# Mutating an antibody against ribosomal protein bS6

The target is small ribosomal subunit protein bS6 from *Limosilactobacillus fermentum*.

Target sequence (residues cited without a prefix): METRKYEITYIIRPDIEESAKSELVARFDKILADNGATVVDSADWDTRRFAYQIGKYTEGTYHIVNVTADSDASLNEFDRLAKFSDDILRHMIVKRG

Starting antibody Fv (heavy chain H:, light chain L:, each numbered sequentially): VH: QVQLVQSGAEVKKPGASVKVSCKAFGYTFTDYDIHWVRQAPGQGLEWVGWIIPIKGLTNYAQKFQGRVTMTRDTSISTAYMELSRLRSDDTAVYYCAREEYIFQALGIWGQGTMVTVSS VL: DIQMTQSPSSVSASVGDRVTIACRASESIMDALNWYQQRPGKAPQLLIYAADDLQSGVPSRFSGSGSGTDFTLTINSLQPEDFATYYCQQYDLLPSTFGGGTKLEIK

Modelled complex:
Amino acid sequence: METRKYEITYIIRPDIEESAKSELVARFDKILADNGATVVDSADWDTRRFAYQIGKYTEGTYHIVNVTADSDASLNEFDRLAKFSDDILRHMIVKRG
Amino acid sequence: QVQLVQSGAEVKKPGASVKVSCKAFGYTFTDYDIHWVRQAPGQGLEWVGWIIPIKGLTNYAQKFQGRVTMTRDTSISTAYMELSRLRSDDTAVYYCAREEYIFQALGIWGQGTMVTVSS
Amino acid sequence: DIQMTQSPSSVSASVGDRVTIACRASESIMDALNWYQQRPGKAPQLLIYAADDLQSGVPSRFSGSGSGTDFTLTINSLQPEDFATYYCQQYDLLPSTFGGGTKLEIK
């Protein structure tokens, strides 16, 4: 079992209240940590206009989390719960550090 | 057995619309995203768009924005793609594909639906 | 949009040969690249995800490598069933884009 580095990018709807955004980020950082990942850093990158719409939105706030994990368990749980969130428009997980 | 089964071939005139269905079997439909990819005869693959079935959120390639609508009916585990104002260059096989839950890899593909647009 | 350029557009090879297929992204996509095989008349099938991870059920003669902008699919010891068209796909940025394909033909 090999520890791997992952970069997780998720896009938060632009009209979220700042406190709700902070709670969202903290919650998903905790989901990763509780399921076996080590969160290396978690930070907003930028608010960007999309080349293409995501639903009704033409822009969103990119949040980037770098993690290390020994298995896919944390990533699978992140993926599942991010899909249920009304505040996350899209997410991507890229392998490597 | 996990599979996606698409509706049958369609022949349409320019200016018409087509709605292709994609029924999921063997898994919980709302757990996985559905992508639509098309392939014109003798050509490569072209991404059309994507839908998250649990919340109905969609994203379309800019070239199709305004002409494509992706929907789903979770009660029958079925995704739909509707393309309007058809042109002859919309002639293609249209695939639905299931995204695996990480890495956005398209691991399960429907058999494809040939849509022919001719005058 | 991120442009994906595959080379060669076609290649002829014999059973037992080693073949490499290249895919180049117009900007860095890190490891966010998948490879697909499409046999004539069939839907594409996933071979490799995240640049170098082999999909379950895919023979070990297939391997992927690369990161950033330059990626390679390698087929060791070609089998008759490997004569198909191969596509790369990036998923780092929307819209997700495919390479133009590489057709592998029997010599």
């Amino acid at each position: 079992m090999e520890t791997r580095k992952y970069e997780i990018t998720y896009i938060i709807r632009p009209d979220i209240e700042e406190s709700a955004k902070s709670e969202l980020v903290a919650r998903f950082d905790k989901i990763l940590a509780d399921n076996g990942a080590t969160v290396v850093d978690s930070a907003d990158w930028d608010t960007r206009r999309f080349a293409y719409q995501i639903g009704k939105y033409t822009e969103g706030t990119y949040h980037i989390v770098n993690v290390t994990a020994d298995s896919d368990a944390s990533l699978n749980e992140f993926d599942r719960l991010a899909k249920f969130s009304d505040d996350i428009l899209r997410h991507m997980i890229v392998k490597r550090g | 057995q996990v599979q996606l089964v698409q509706s049958g071939a369609e022949v349409k005139k320019p200016g018409a619309s087509v709605k292709v269905s994609c029924k999921a079997f063997g898994y919980t439909f709302t757990d996985y995203d559905i992508h639509w990819v098309r392939q014109a005869p003798g050509q490569g693959l072209e991404w059309v768009g994507w839908i998250i079935p649990i919340k109905g959120l969609t994203n379309y390639a800019q070239k199709f924005q305004g002409r494509v609508t992706m929907t789903r009916d979770t009660s029958i585990s079925t995704a739909y793609m509707e393309l309007s104002r058809l042109r002859s260059d919309d002639t293609a096989v249209y695939y639905c594909a299931r995204e695996e839950y990480i890495f956005q890899a398209l691991g399960i593909w429907g058999q494809g639906t040939m849509v022919t647009v001719s005058s | 949009d991120i442009q994906m350029t595959q080379s060669p557009s076609s290649v002829s090879a014999s059973v037992g040969d080693r073949v490499t297929i290249a895919c180049r992204a117009s900007e860095s996509i890190m490891d966010a690249l998948n490879w697909y095989q499409q046999r004539p008349g069939k839907a594409p099938q996933l071979l490799i995800y995240a640049a170098d991870d082999l999909q379950s059920g895919v023979p070990s003669r297939f391997s992927g490598s690369g990161s950033g902008t330059d990626f390679t699919l390698t087929i060791n010891s070609l089998q008759p069933e490997d004569f198909a068209t191969y596509y790369c796909q990036q998923y780092d940025l929307l819209p997700s884009t495919f390479g133009g394909g590489t057709k592998l033909e029997i010599k």

All structures and effects here come from computing and comparing predicted interfaces, not from measurement.

## 1. Variant in CDR-L3

How does L:p.Asp92Met affect the favourability of binding? Predicted favourability goes down.

L:Asp92 only grazes target Met92 and Val94. Methionine might seem to suit these nonpolar neighbours, but the variant has no reliable modelled pose to explain the loss. The starting design stays.

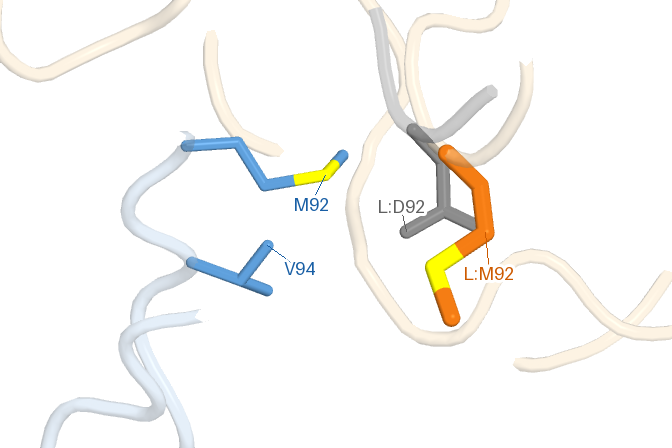
L:p.Asp92Met, with the old side chain in gray, the new one in orange and target Met92 and Val94 in blue. Here and below, any dashes link polar atoms that lie close in one sampled model; the discussion ignores those that don't recur across predictions.

## 2. Variant in CDR-H2 and CDR-H3

Is the variant with H:p.Asn59Phe and H:p.Phe103Leu better, worse or tied? It is predicted to be worse.

H:Asn59 hydrogen-bonds to the backbone of target Gln53, and H:Phe103 rests against Tyr6 and Ile93. Phenylalanine cannot make that side-chain bond, and leucine offers less packing surface. Either could matter, but the new pose is uncertain.

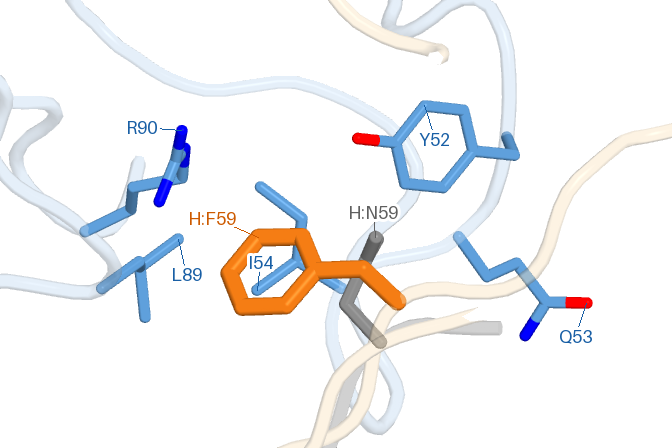
H:p.Asn59Phe beside target Tyr52, Gln53 and Ile54.

## 3. Variant in CDR-L1 and CDR-L3

Is it true that the variant with L:p.Asp31Asn and L:p.Tyr91Leu binds about as well as the best design so far? No, it is predicted to bind worse.

The mutations remove a negative charge lying against target Lys95 and an aromatic ring skimming Met92 and Ile93. Without a dependable pose, the cause remains open.

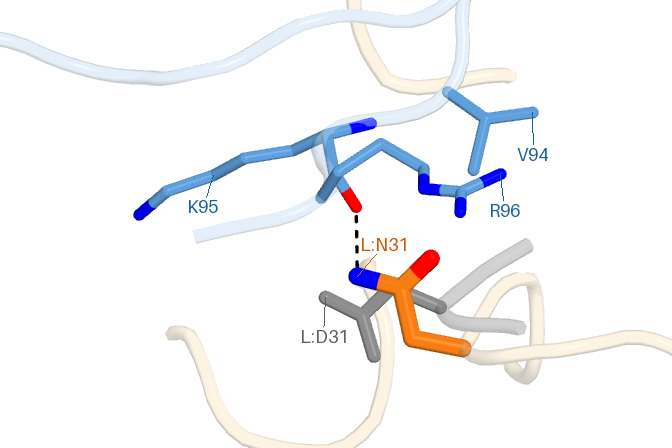
L:p.Asp31Asn beside target Val94, Lys95 and Arg96.

## 4. Variant in CDR-H3 and CDR-L1

What impact do H:p.Gln104Pro, L:p.Met30Glu and L:p.Asp31Asn have on the bound state? Its modelled stability is essentially unaltered.

L:Glu30 trades packing against target Val94 for a salt bridge with Arg96, but sits near the like-charged Glu7. L:Asn31 hydrogen-bonds to Arg96 and the Lys95 backbone, while H:Pro104, like the glutamine, makes little contact. Elsewhere, L:Ala50 loses its backbone bond to Lys95. Gains and costs may cancel, and the mutations are not kept.

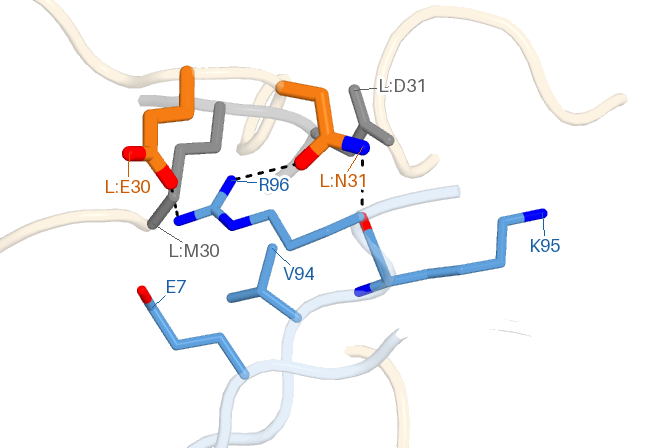
L:p.Asp31Asn and L:p.Met30Glu with target Glu7, Val94, Lys95 and Arg96.

## 5. Variant in CDR-H3 and CDR-L1

Do H:p.Tyr101Lys, H:p.Ile102Arg and L:p.Met30Tyr undermine what the best design so far does well? Yes, the prediction is that they do.

H:Tyr101 has no steady contact, but H:Ile102 lies against target Leu75, Asp79 and Ile93, and L:Met30 against Val94. Arginine may fit poorly in isoleucine's partly nonpolar site, though three mutations and an unresolved pose prevent a firm explanation.

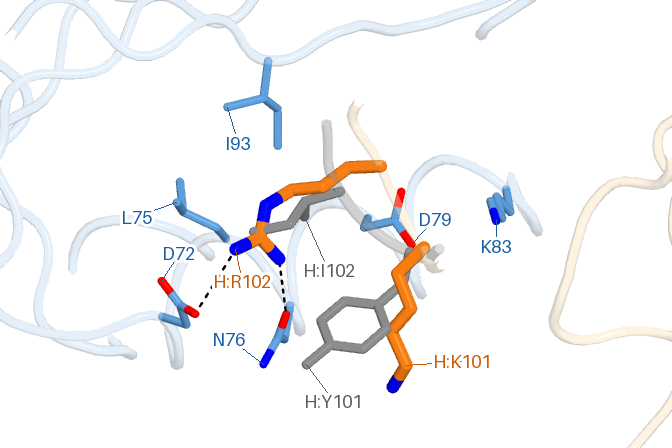
H:p.Ile102Arg and H:p.Tyr101Lys with target Leu75, Asn76, Asp79 and Ile93.

## 6. Variant in CDR-L1 and CDR-L3

What would you expect L:p.Asp31Tyr and L:p.Leu94Val to do to binding strength? They are predicted to weaken it.

Tyrosine puts a bulky neutral ring where aspartate meets target Lys95, and valine shortens a side chain that reaches Ile54 and Arg90. Either might spoil the fit, but no clear pose emerges.

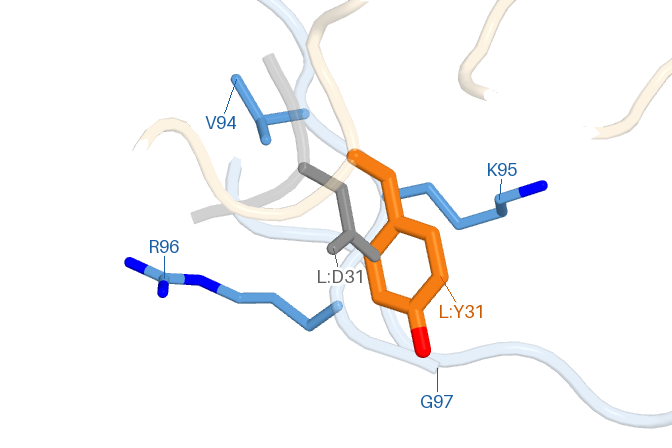
L:p.Asp31Tyr near target Val94, Lys95 and Arg96.

## 7. Variant in CDR-H2, CDR-H3 and CDR-L3

How do H:p.Lys55Phe, H:p.Gln104Asn and L:p.Tyr91Ser affect the favourability of binding? Computed favourability drops sharply.

H:Lys55 hydrogen-bonds to the target backbone at Ala82, Lys83, Ser85 and Ile88, around the end of a helix. Its ammonium group suits exposed carbonyl oxygens, to which phenylalanine cannot donate such bonds. The other two positions make only marginal contact, so losing lysine is a plausible cause, although it is not isolated and the new pose is unreliable.

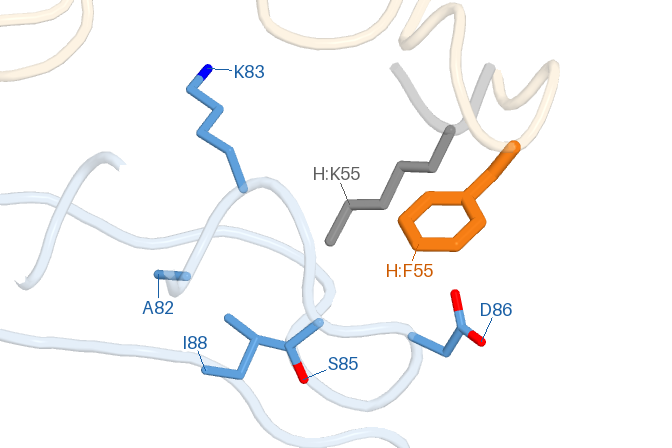
H:p.Lys55Phe with target Ala82, Lys83, Ser85 and Ile88.

## 8. Variant in CDR-H1, CDR-H2 and CDR-L1

Would you call the variant with H:p.Asp31Glu, H:p.Lys55Trp and L:p.Ala32Leu better, worse or a tie? The prediction says worse.

Tryptophan cannot reproduce lysine's cluster of bonds to the backbone. Leucine also adds bulk against target Val94, and glutamate lengthens a side chain that brushes Lys83. No trustworthy pose separates these effects.

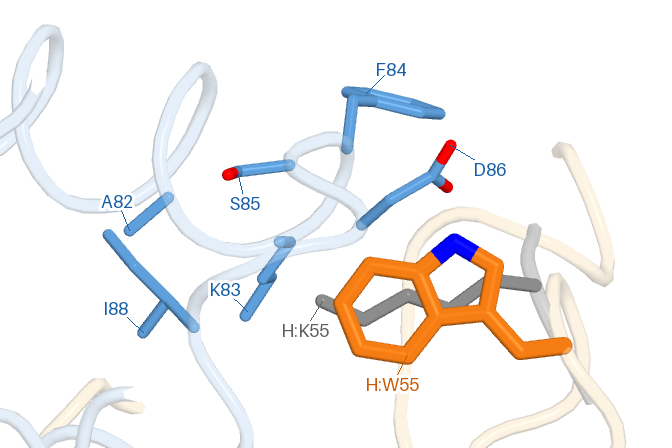
H:p.Lys55Trp with target Ala82, Lys83, Phe84 and Ser85.

## 9. Variant in CDR-H2 and CDR-L1

The variant with H:p.Trp50Glu, H:p.Lys55Trp and L:p.Met30Lys binds about as well as the best design so far: true or false? False, its predicted binding is weaker.

Besides losing H:Lys55, it replaces the ring against target Arg90 and the methionine against Val94 with charged side chains. Glutamate could in principle pair with Arg90, but there is no settled pose to show this.

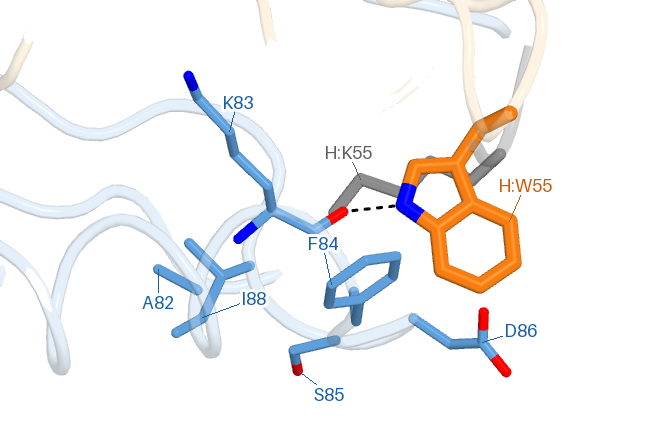
H:p.Lys55Trp near target Lys83, Ser85, Asp86 and Ile88.

## 10. Variant in CDR-H2 and CDR-L2

How would you characterise the impact of H:p.Ile52Phe and L:p.Asp52Gln on the bound state? It is predicted to be destabilised.

Glutamine cannot keep the salt bridge from L:Asp52 to target Lys95, and phenylalanine may crowd Lys83 and Leu89, which H:Ile52 just reaches. The pose is too uncertain to tell which matters.

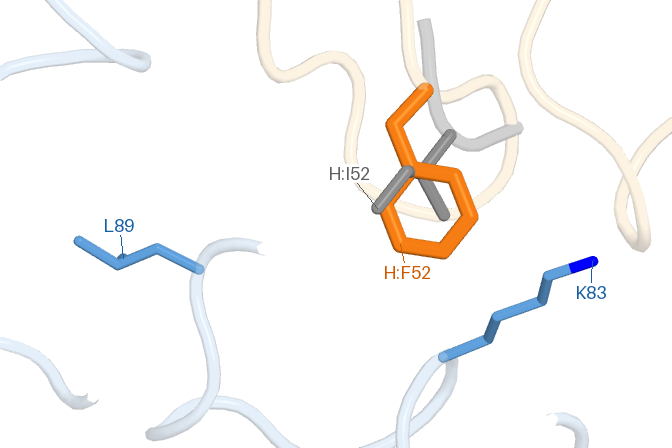
H:p.Ile52Phe beside target Lys83 and Leu89.

## 11. Variant in CDR-H2 and CDR-H3

Do H:p.Thr58Ser and H:p.Ile102Val undermine the best design so far? No, predicted binding keeps pace.

H:Ser58 retains the bond to target Gly55, which runs between backbones and needs no particular side chain. H:Val102 still meets Leu75, Asp79 and Ile93. Both small trims appear tolerated, but the starting design remains the best design so far.

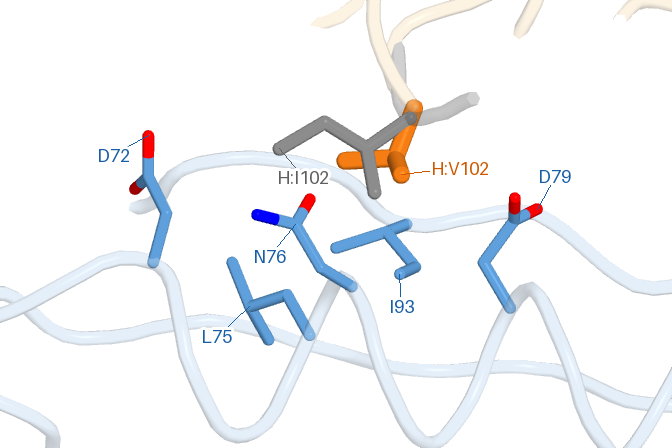
H:p.Ile102Val with target Leu75, Asp79 and Ile93.

## 12. Variant in CDR-L2 and CDR-L3

What, if anything, should L:p.Asp53Ser and L:p.Pro95Tyr do to binding strength? They are predicted to strengthen it greatly, and both are carried forward.

The local contacts do not explain this. L:Ser53 gives up salt bridges with target Arg4 and Lys95, and L:Tyr95 merely grazes Ala51, whereas proline rests on Tyr52.

Elsewhere, H:Asp33 switches its salt bridge from Lys83 to Arg90, and H:Glu99 also pairs with Arg90. The gain may reflect a resettling of the interface, and neither mutation can take sole credit.

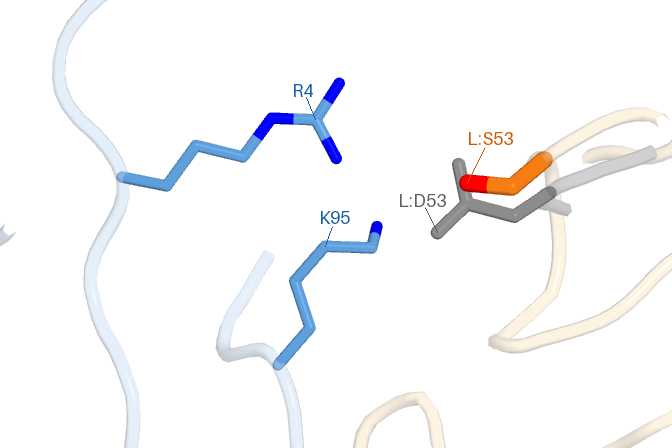
L:p.Asp53Ser beside target Arg4 and Lys95.

## 13. Variant in CDR-H2

How does H:p.Ile52Asp affect the favourability of binding? Predicted favourability is about the same.

Isoleucine only skims target Leu89 and Arg90, and aspartate finds no steady partner. The position seems to contribute little here, and isoleucine stays.

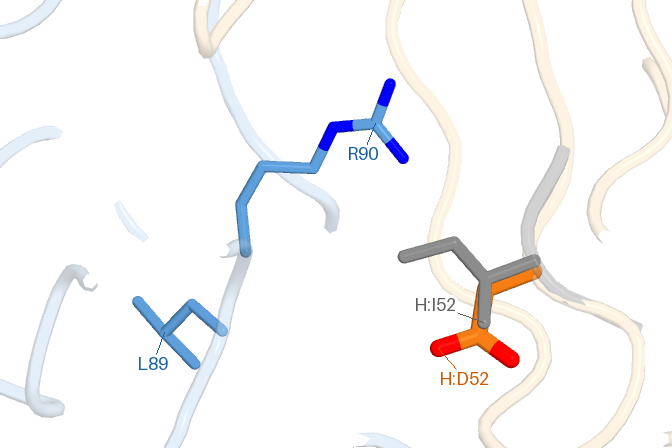
H:p.Ile52Asp near target Leu89 and Arg90.

## 14. Variant in CDR-H3

Is the H:p.Gln104Gly variant better, worse or tied? It is computed to be worse.

In the best design so far, H:Gln104 hydrogen-bonds to target Arg90. Glycine makes no lasting contact and may loosen the loop. The proline in variant 4 may be tolerated because it is rigid, or because glutamine has no such bond in the starting design.

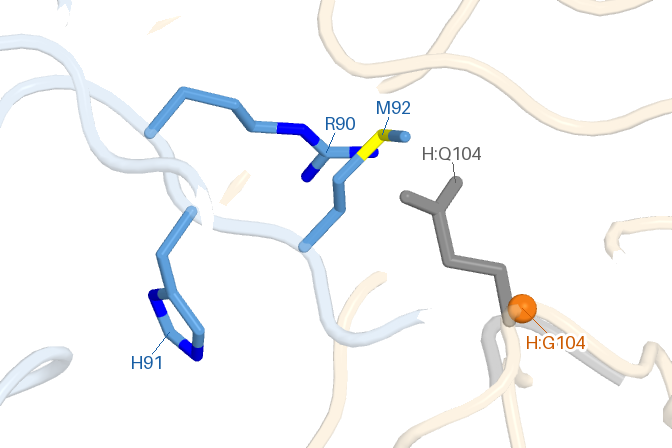
H:p.Gln104Gly with target Arg90, His91 and Met92.

## 15. Variant in CDR-H2, CDR-H3 and CDR-L3

Is it true that H:p.Trp50Val, H:p.Gln104Trp and L:p.Tyr95Val leave binding about equal to that of the best design so far? No, the variant is predicted to bind worse.

H:Val50 hardly reaches target Arg90, H:Trp104 leans on that arginine instead of hydrogen-bonding to it, and both salt bridges to it disappear. L:Val95 gains packing against Tyr52. The disruption around Arg90 is a likely cause, though no single mutation can be blamed.

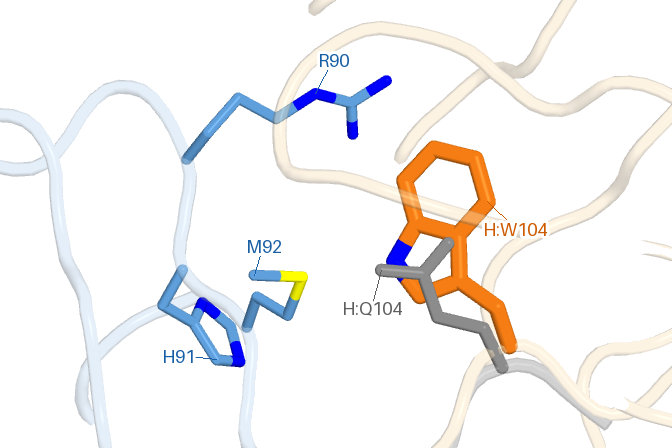
H:p.Gln104Trp with target Arg90, His91 and Met92.

## 16. Variant in CDR-L2

What impact does L:p.Ala50Trp have on the bound state? The modelled complex is stabilised, and the mutation is carried forward.

Alanine offers a backbone hydrogen bond to target Lys95. Tryptophan spreads across Tyr6, Ile93, Val94 and Lys95 and hydrogen-bonds to the Ile93 backbone. Its broad ring and polar NH plausibly suit a strand surface offering both nonpolar atoms and backbone partners. The gain comes even though H:Phe103 loses its hold on Tyr6 and Ile93.

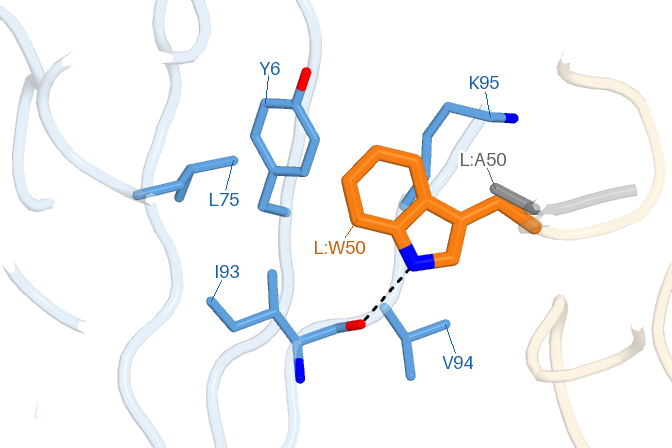
L:p.Ala50Trp with target Tyr6, Ile93, Val94 and Lys95.

## 17. Variant in CDR-H1 and CDR-L3

Do H:p.Asp31Glu, H:p.Asp33Tyr and L:p.Leu93Tyr undermine what the best design so far does well? No, they are predicted to build on it slightly, and all three are kept.

H:Glu31 turns glancing contact into packing against target Phe84, and its backbone bonds to Lys83. H:Tyr33 replaces salt bridges to Lys83 and Arg90 with packing against both. L:Tyr93 keeps leucine's contacts with Thr9, Ile11, Tyr62 and Met92 and its backbone bond to Arg90, but no longer packs against Arg90 or His91. These trades may explain why the joint gain is small.

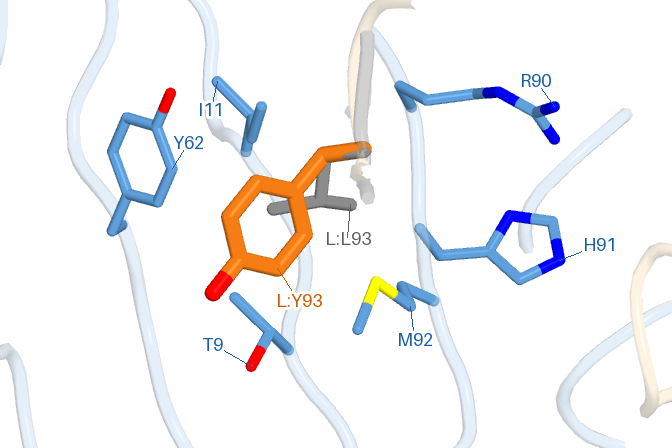
L:p.Leu93Tyr with target Thr9, Ile11, Tyr62, Arg90 and Met92.

## 18. Variant in CDR-L1

What would you expect L:p.Met30Gln to do to binding strength? Probably nothing, according to the prediction.

Methionine now only brushes target Glu7, Met92, Val94 and Arg96, and glutamine is similarly peripheral beside Glu7 and Val94. There seems little to gain or lose, and methionine stays.

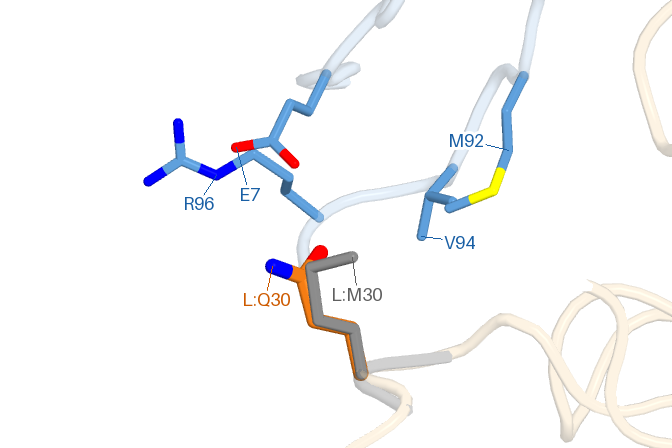
L:p.Met30Gln near target Glu7, Met92, Val94 and Arg96.

## The final design and what the target wants

The overall best is variant 17, predicted to bind far better than the start, with a confidently modelled interface. It carries H:p.Asp31Glu, H:p.Asp33Tyr, L:p.Ala50Trp, L:p.Asp53Ser, L:p.Leu93Tyr and L:p.Pro95Tyr.

Final sequence: VH: QVQLVQSGAEVKKPGASVKVSCKAFGYTFTEYYIHWVRQAPGQGLEWVGWIIPIKGLTNYAQKFQGRVTMTRDTSISTAYMELSRLRSDDTAVYYCAREEYIFQALGIWGQGTMVTVSS VL: DIQMTQSPSSVSASVGDRVTIACRASESIMDALNWYQQRPGKAPQLLIYWADSLQSGVPSRFSGSGSGTDFTLTINSLQPEDFATYYCQQYDYLYSTFGGGTKLEIK

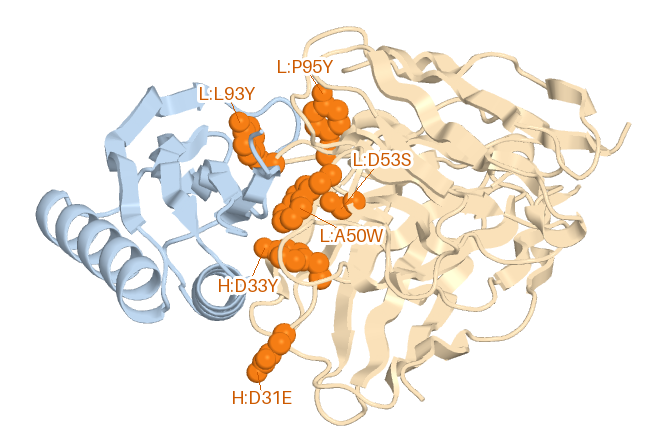
The final complex, with the target in pale blue, the binder in pale orange and side chains that differ from the start as orange spheres.

Along the target's strands, the predictions favour broad packing combined with hydrogen bonds. L:Trp50, covering Tyr6 and Ile93 to Lys95, is the only gain traced to a single mutation. L:Tyr93 covers Thr9, Ile11, Tyr62 and Met92, while acidic L:Asp52 pairs with Lys95. The largest predicted gain comes from L:Ser53 and L:Tyr95 together, so not every salt bridge needs preserving.

On the heavy chain, the favoured design places a hydrogen-bond donor, H:Lys55, against the target backbone at Lys83, Ser85 and Ile88. It surrounds Arg90 with aromatic H:Trp50 and H:Tyr33 and acidic H:Glu99. Polar H:Gln104 now bonds to the Ile93 backbone, and H:Ile102 supplies a branched nonpolar side chain against Leu75 and Ile93, where valine also appears acceptable.

The predictions argue against glycine in place of H:Gln104. Less certainly, because these mutations occur only in combinations, they also disfavour aromatic replacements for H:Lys55, removal of the H:Trp50 ring and arginine in place of H:Ile102.